# Shaping a minibinder for a RinA family transcriptional regulator

Target, a RinA family regulator or one domain of it: MELAVATKKGVFNRVEAILYCYPQMKKEIQMIRESIMFDKEEIDENTGGGRPSLPGKPTERIATRLAMDKDLEKLERTVKAVEEVYNSLPDEYRRLIQLRYWTSRQYRWEQKMTWERIANELHISRPTVFRMRKEVIEAIAKRLERE

Starting binder, 85 residues: MSRRRRRRRRRRRLRRRFRRFMRLFAQYMQYLDNVDDDDDEGELSAESAIAYLREHGLITDEDEAFLRGFDDSALGYLAWLGLNQ

Here is the predicted structure of the unmutated complex.
């Protein structure tokens, strides 16, 4: 009898996933808002029953349509929490987040910057980089609890 | 078959495919919650997720190739959507 979401490990994992997907979440919020505004504009002009036209976008926008109707408020709160914590952190913590979670790479599957390489880049010890990672995730988790 | 109907059919197939991946990534997240590990590299990566799904026969080679075309942020978003279903 286990509720996986309630465990400390489960919370840690979910917050870390949010950090990884933050850049996509920002894109999705913008796309959802544009789609809502476009539909509202179309309805005002086509009161006589015209169908709203949706922007035809490549495969990368399919996820937006799956989430559009119920997740915008939750998505916005999640992004806000990440941004507030990020902006309150010292520069080395922000650099850690950028290096681990927000780095663009040409061959993503071949190379993710390891914690050892991040520690070397930031000129800190391995135990220190893992402590900083934990502090970041816990700060975001605590901020999300207030939402 | 008209271009409009073909487009709608394609979109429905893509939605179903994405919903399946959302469920599979949610299953992977649940697996991670129950793994007792000291992995210093972190457990959340697209590579680890796909390895898990492939090892358990949950995705085909075609699925794997398709998923590898997305960046980590997009795959993380699919996982987030799956967890919020």
């Amino acid at each position: 009898m286990e509720l996986a979401v309630a465990t400390k490990k489960g919370v840690f994992n979910r917050v870390e996933a949010i950090l990884y997907c933050y850049p996509q979440m920002k894109k999705e919020i913008q796309m959802i808002r544009e789609s809502i505004m476009f539909d509202k504009e179309e309805i005002d002009e086509n009161t006589g029953g015209g169908r709203p036209s949706l922007p035809g976008k490549p495969t990368e926008r399919i996820a937006t349509r799956l989430a559009m109707d119920k997740d915008l408020e939750k998505l916005e709160r999640t992004v806000k929490a990440v941004e507030e914590v990020y902006n309150s952190l010292p520069d080395e913590y922000r650099r850690l987040i950028q290096l681990r979670y927000w780095t663009s790479r040409q061959y993503r599957w071949e190379q993710k910057m390891t914690w050892e390489r991040i520690a070397n880049e930031l000129h800190i010890s391995r135990p220190t980089v893992f402590r900083m990672r934990k502090e970041v995730i816990e700060a975001i988790a605590k901020r999300l609890e207030r939402e | 078959m008209s271009r409009r109907r073909r487009r709608r059919r394609r979109r429905r197939r893509l939605r179903r495919r994405f919903r399946r991946f959302m469920r599979l990534f949610a299953q992977y997240m649940q697996y991670l919650d129950n793994v007792d590990d000291d992995d210093d590299e972190g457990e959340l990566s697209a590579e680890s997720a796909i390895a898990y799904l492939r090892e358990h026969g949950l995705i085909t080679d075609e699925d794997e190739a398709f998923l590898r075309g997305f960046d980590d942020s997009a795959l993380g978003y699919l996982a987030w959507l799956g967890l919020n279903q």

The site is mostly helical. Binder helix 1 meets target N13, R14, I62 and L66, and the long loop after it runs past target K9, E16, A17 and Y20. Binder helices 2 and 3 touch target W109, while helix 4 lies against target Q24, M25, K74 and L75.

All structures and outcomes here are computed predictions of the interface, not measurements. Each variant is built on the current lead, the best design so far, and compared with it. Swaps always name binder residues.

## The flanks of helices 1 and 4

Does M22R push affinity up or down?

Result: Neither way, the prediction suggests. In helix 1, methionine only grazes target L66, and arginine finds no lasting partner. The binder shifts, losing contacts with target I62 and Y20 at no evident cost.

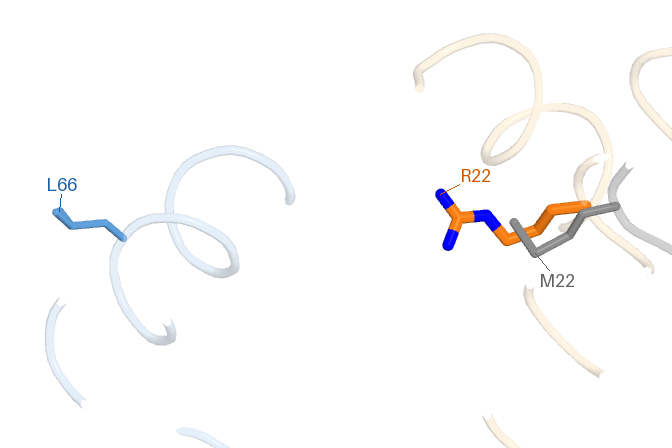
M22R near target L66, with the old side chain gray, the new one orange and target residues blue. Only one of the repeated predictions is pictured each time, with dashes for its possible hydrogen bonds; the description keeps to bonds found in a majority of the models.

What impact does L81R have on binding strength?

Result: Predicted strength is about the same. This helix 4 position trades packing on target A67 for a salt bridge to target D71. As the binder shifts, its D72 pairs with target R105, but its R68 nears the like-charged target R108. Gains and costs may cancel.

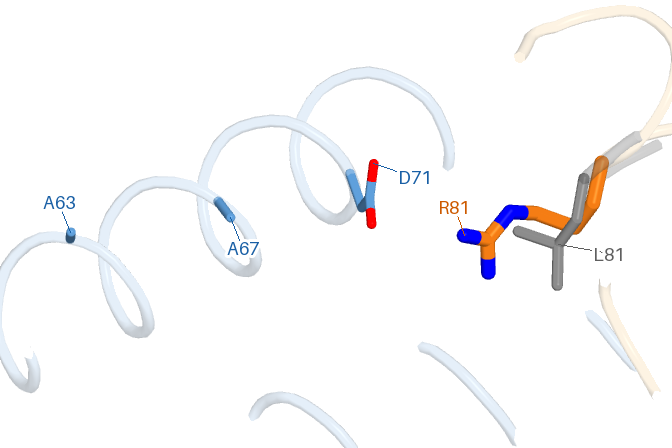
L81R with target A63, A67 and D71.

## Helix 1 and the long loop

Is R4E+R19L+E41W likely to strengthen binding?

Result: No, it is predicted to weaken it. In helix 1, position 4 has no stable contact either way, while L19 packs on target L66, which arginine only brushed. In the loop, W41 skims target F12, R133 and K134. Binder D37 loses its salt bridge to target K9, and binder L44 leaves target E16. Those loop losses may explain the drop.

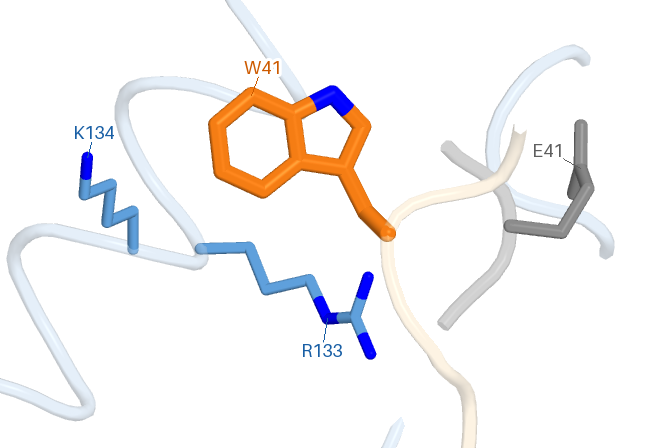
E41W near target R133 and K134, with the old binder laid onto the new pose.

Can R4E alone out-bind the current lead?

Result: No, the prediction is a tie. Neither side chain holds on to the target, so the previous loss probably comes from R19L, E41W or the combination.

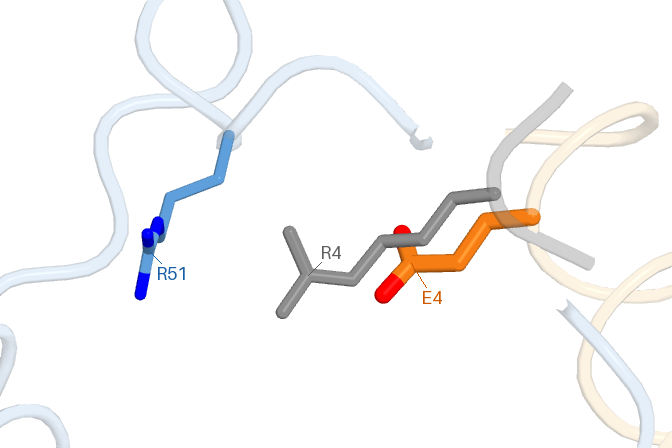
R4E with target R51.

In what direction, if any, does R19N+D33E move binding?

Result: Sharply downward in the prediction, with no reliable bound arrangement. Both positions are in helix 1. Before the swaps, R19 grazes target L66, while D33 hydrogen-bonds to target N13 and forms a salt bridge with target R14. Glutamate's extra carbon could spoil that geometry, but R19N may also contribute.

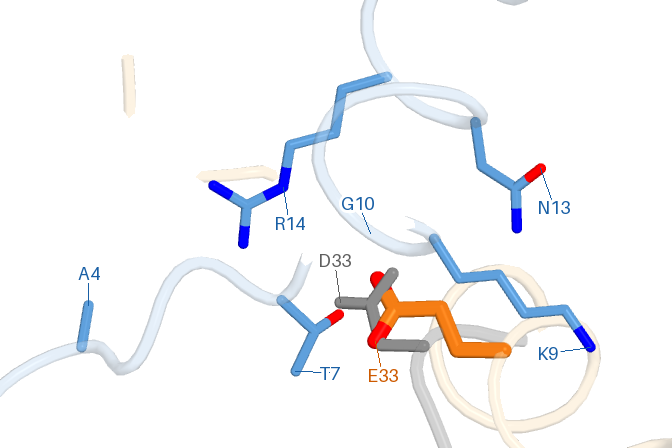
D33E with target K9, G10, N13 and R14.

## The face of helix 4

Does N84Q raise or lower affinity?

Result: Neither, it seems from the model. The longer amide at the end of helix 4 keeps the hydrogen bond to target K74 but stops packing against it. A shift pairs binder D72 with target R105, without a net gain.

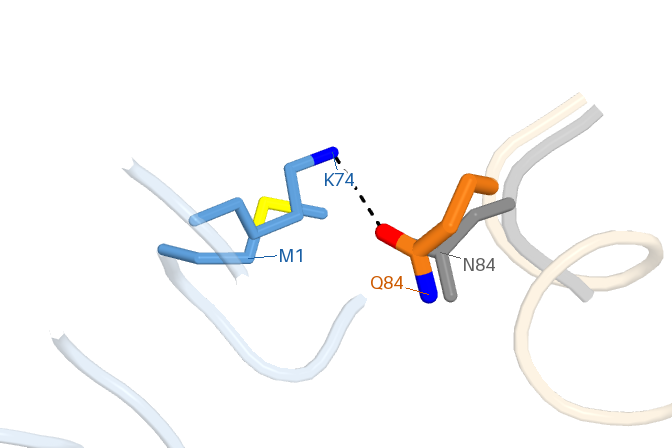
N84Q with target M1 and K74.

How does L83H affect binding strength?

Result: Computed strength hardly changes. Histidine keeps leucine's packing on target R14, adds a hydrogen bond to it and touches target M1. The added contacts bring no clear benefit.

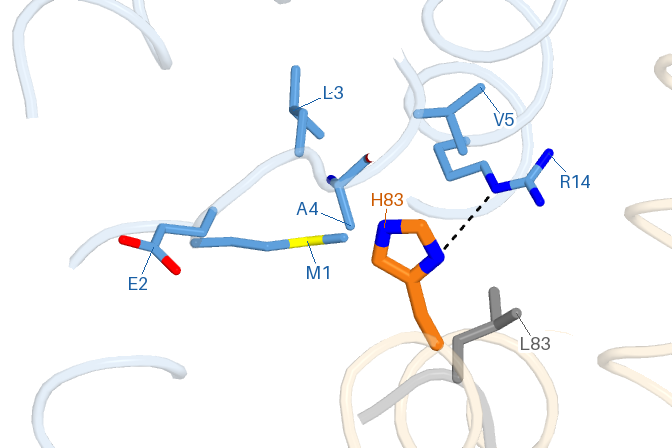
L83H with target M1 and R14.

Is Y77F+L83A likely to strengthen binding?

Result: Yes, the prediction improves, and this variant becomes the current lead. F77 keeps tyrosine's packing on target Q24, M25, E28 and L75, exchanging target A63 for C21 as the binder shifts. A83 still touches target R14. Shedding a hydroxyl may suit this partly nonpolar patch, though neither swap is tested alone.

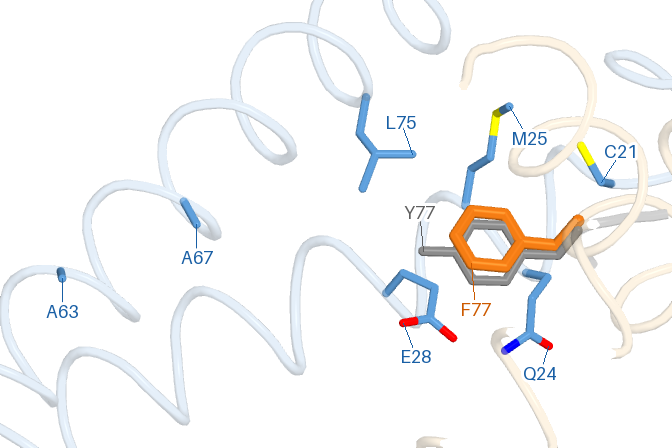
Y77F among target C21, Q24, M25, E28, A63 and L75.

Can G76M out-bind the current lead?

Result: Yes, it is predicted to, and the swap is carried forward. Glycine barely reaches target A17 and C21, whereas methionine packs on target Y20 in a shifted pose. It probably fills space beside the aromatic ring, and it may also steady the helix.

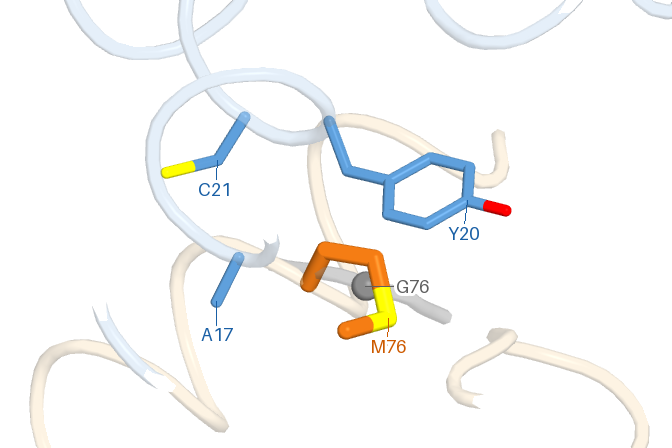
G76M with target A17, Y20 and C21.

## Along helix 1 into the loop

Which way, if any, does R15Y move binding?

Result: Predicted binding stays put. Arginine has no steady partner in the current lead, while tyrosine packs on target L66. As with M22R, changing this stretch of helix 1 makes little difference.

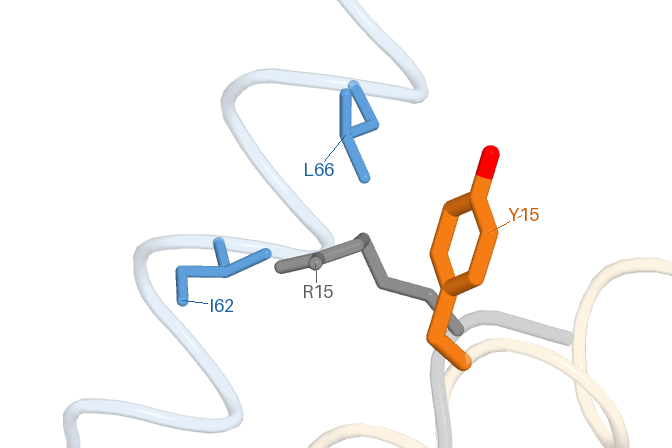
R15Y with target I62 and L66.

Does F18A+L44P+D72E push affinity up or down?

Result: Neither direction, by the prediction. In helix 1, A18 gives up phenylalanine's packing on target T59. In the loop, P44 still touches target E16 and A17 and adds N13, but loses the packing and backbone hydrogen bond to target Y20. In helix 4, E72 trades a salt bridge to target R105 for one to K112, and packs on target Y20 and W109. Opposing effects could hide in this tie.

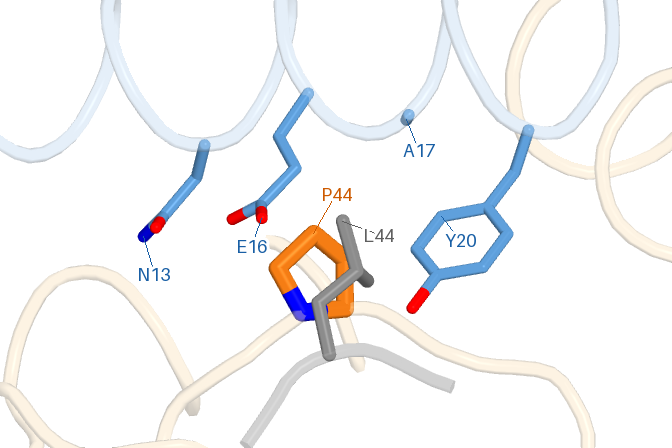
L44P with target N13, E16, A17 and Y20.

What does Q30E do to binding strength?

Result: Modelled strength is essentially unaffected. This helix 1 glutamine only brushes target A4 and R14, and glutamate forms no lasting contact despite the nearby positive charge.

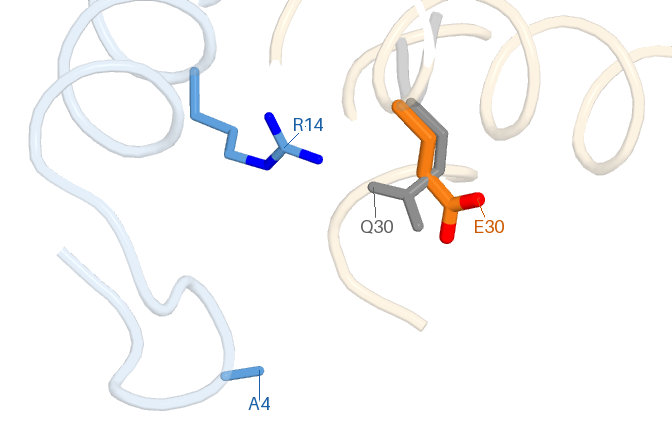
Q30E near target A4 and R14.

Is E43T likely to strengthen binding?

Result: Yes, the prediction is better, making this the current lead. The loop glutamate's salt bridge to target R100 gives way to threonine, which hydrogen-bonds to target R100 and W115 and packs on target W115 and R133. With the accompanying shift, binder D40 takes over the salt bridge, and binder D38 makes a backbone hydrogen bond with target R126. The compact polar side chain seems to let the loop settle closer.

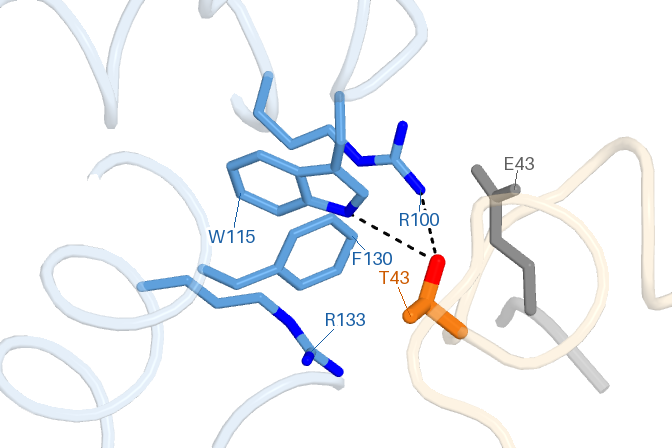
E43T with target R100, W115, F130 and R133.

## The loops and their neighboring helices

Can L14I+F70L+D71W out-bind the current lead?

Result: No, it falls far short in the prediction. L14 in helix 1 and F70 in the loop before helix 4 have no stable contacts in the lead, and D71 only grazes target Q24 and K27. In the variant, I14 packs on target M31, I32 and S35, L70 on target Q24, and W71 on target Y20 and Y107. These contacts belong to a different pose, so the swaps may disrupt the original fit, with no single cause identifiable.

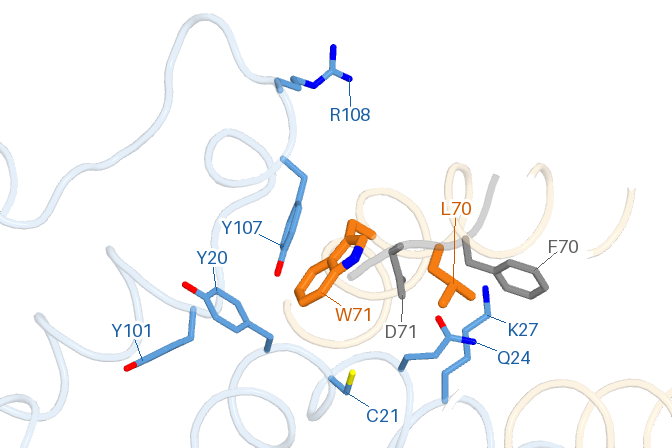
D71W and F70L with target Y20, Q24, K27 and Y107.

In what direction, if any, does A46K+G69L move binding?

Result: Downward, as computed. Neither position, in helices 2 and 3 respectively, holds the target before or after. Yet the binder shifts: its D40 leaves target R100 and T114 for R126 and F130, and its D38 loses the hydrogen bond to target R126. The harm appears indirect, perhaps through the reseated loop.

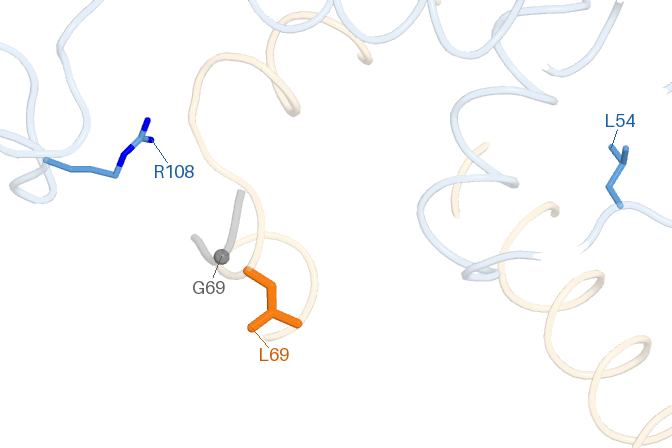
G69L with target L54 and R108.

Does D40E+D72E+A74F raise or lower affinity?

Result: Predicted affinity rises, and this variant becomes the current lead. In the loop, E40 keeps the salt bridge to target R100 and the hydrogen bond to target W115's backbone, though it stops packing on W115. In helix 4, E72 switches from target R105 to K112 and packs on target Y20, while F74 packs on target Q24, which alanine scarcely reached. Binder A46, I50 and L75 also gain packing on target W109. The broader contact may explain the gain, but D72E also appears in an earlier tie, and no swap earns the credit alone.

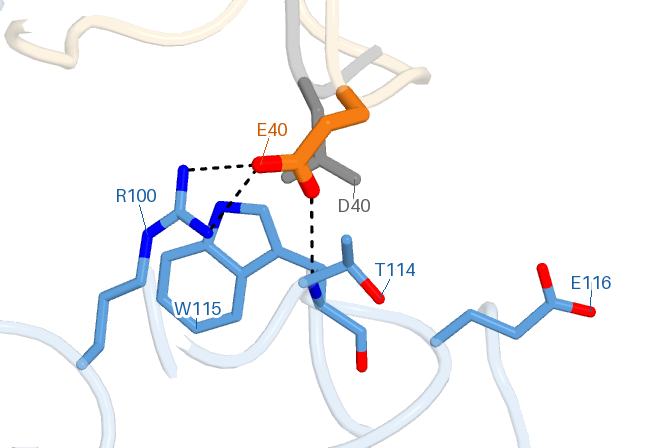
D40E with target R100, T114 and W115.

What is the impact of R11Q on binding strength?

Result: Predicted strength is about unchanged. This helix 1 arginine has no steady contact in the lead, and glutamine merely skims target E45.

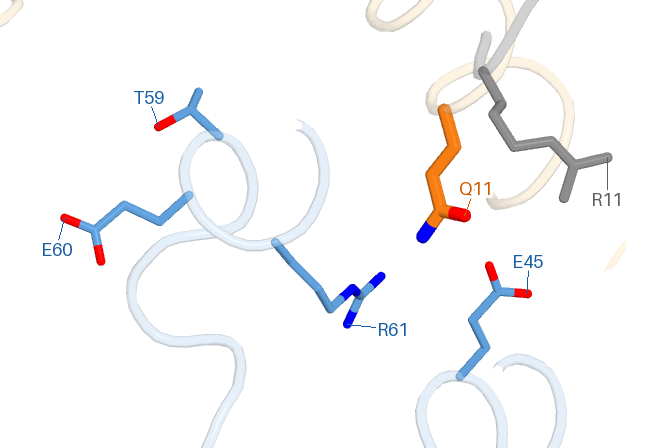
R11Q with target E45, T59, E60 and R61.

## The whole interface

The best design carries D40E+E43T+D72E+A74F+G76M+Y77F+L83A. It is predicted to bind far better than the start, with a confidently modelled interface.

Final binder: MSRRRRRRRRRRRLRRRFRRFMRLFAQYMQYLDNVDDDDEEGTLSAESAIAYLREHGLITDEDEAFLRGFDESFLMFLAWLGANQ

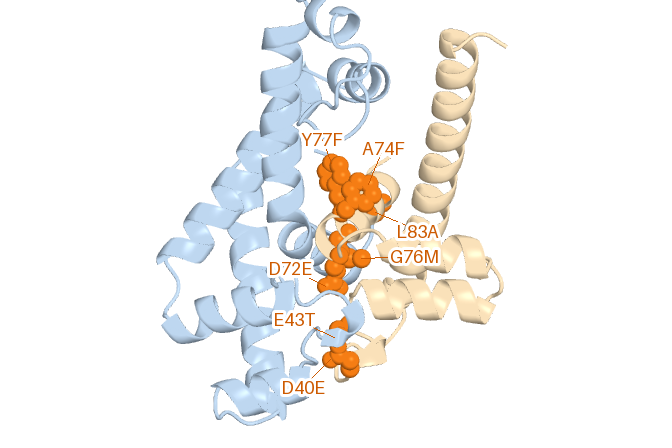
The final complex, with the target pale blue, the binder pale orange and the changed side chains as orange spheres.

## What this target wants

The predictions favor a largely hydrophobic face on binder helix 4. M76 packs on target Y20, F74 and F77 meet target Q24, and the unchanged W80 covers target I18, M25, K74 and L75. A small residue suffices at binder position 83. Binder A46, E47, I50, R68 and L75 gather around target W109.

Against the target's basic residues, the predictions favor well-placed acids: binder D33 for target R14, D37 for K9 and R133, E40 for R100, and E72 for K112. Binder position 43 suits a small hydrogen-bonding residue beside target W115. Of all these choices, only M76 and T43 show gains as single swaps.

Single swaps in helix 1 offer little predicted benefit. The combinations to avoid are those that loosen the long loop or move the binder to a different pose, and changes at binder R19 and D33 deserve caution.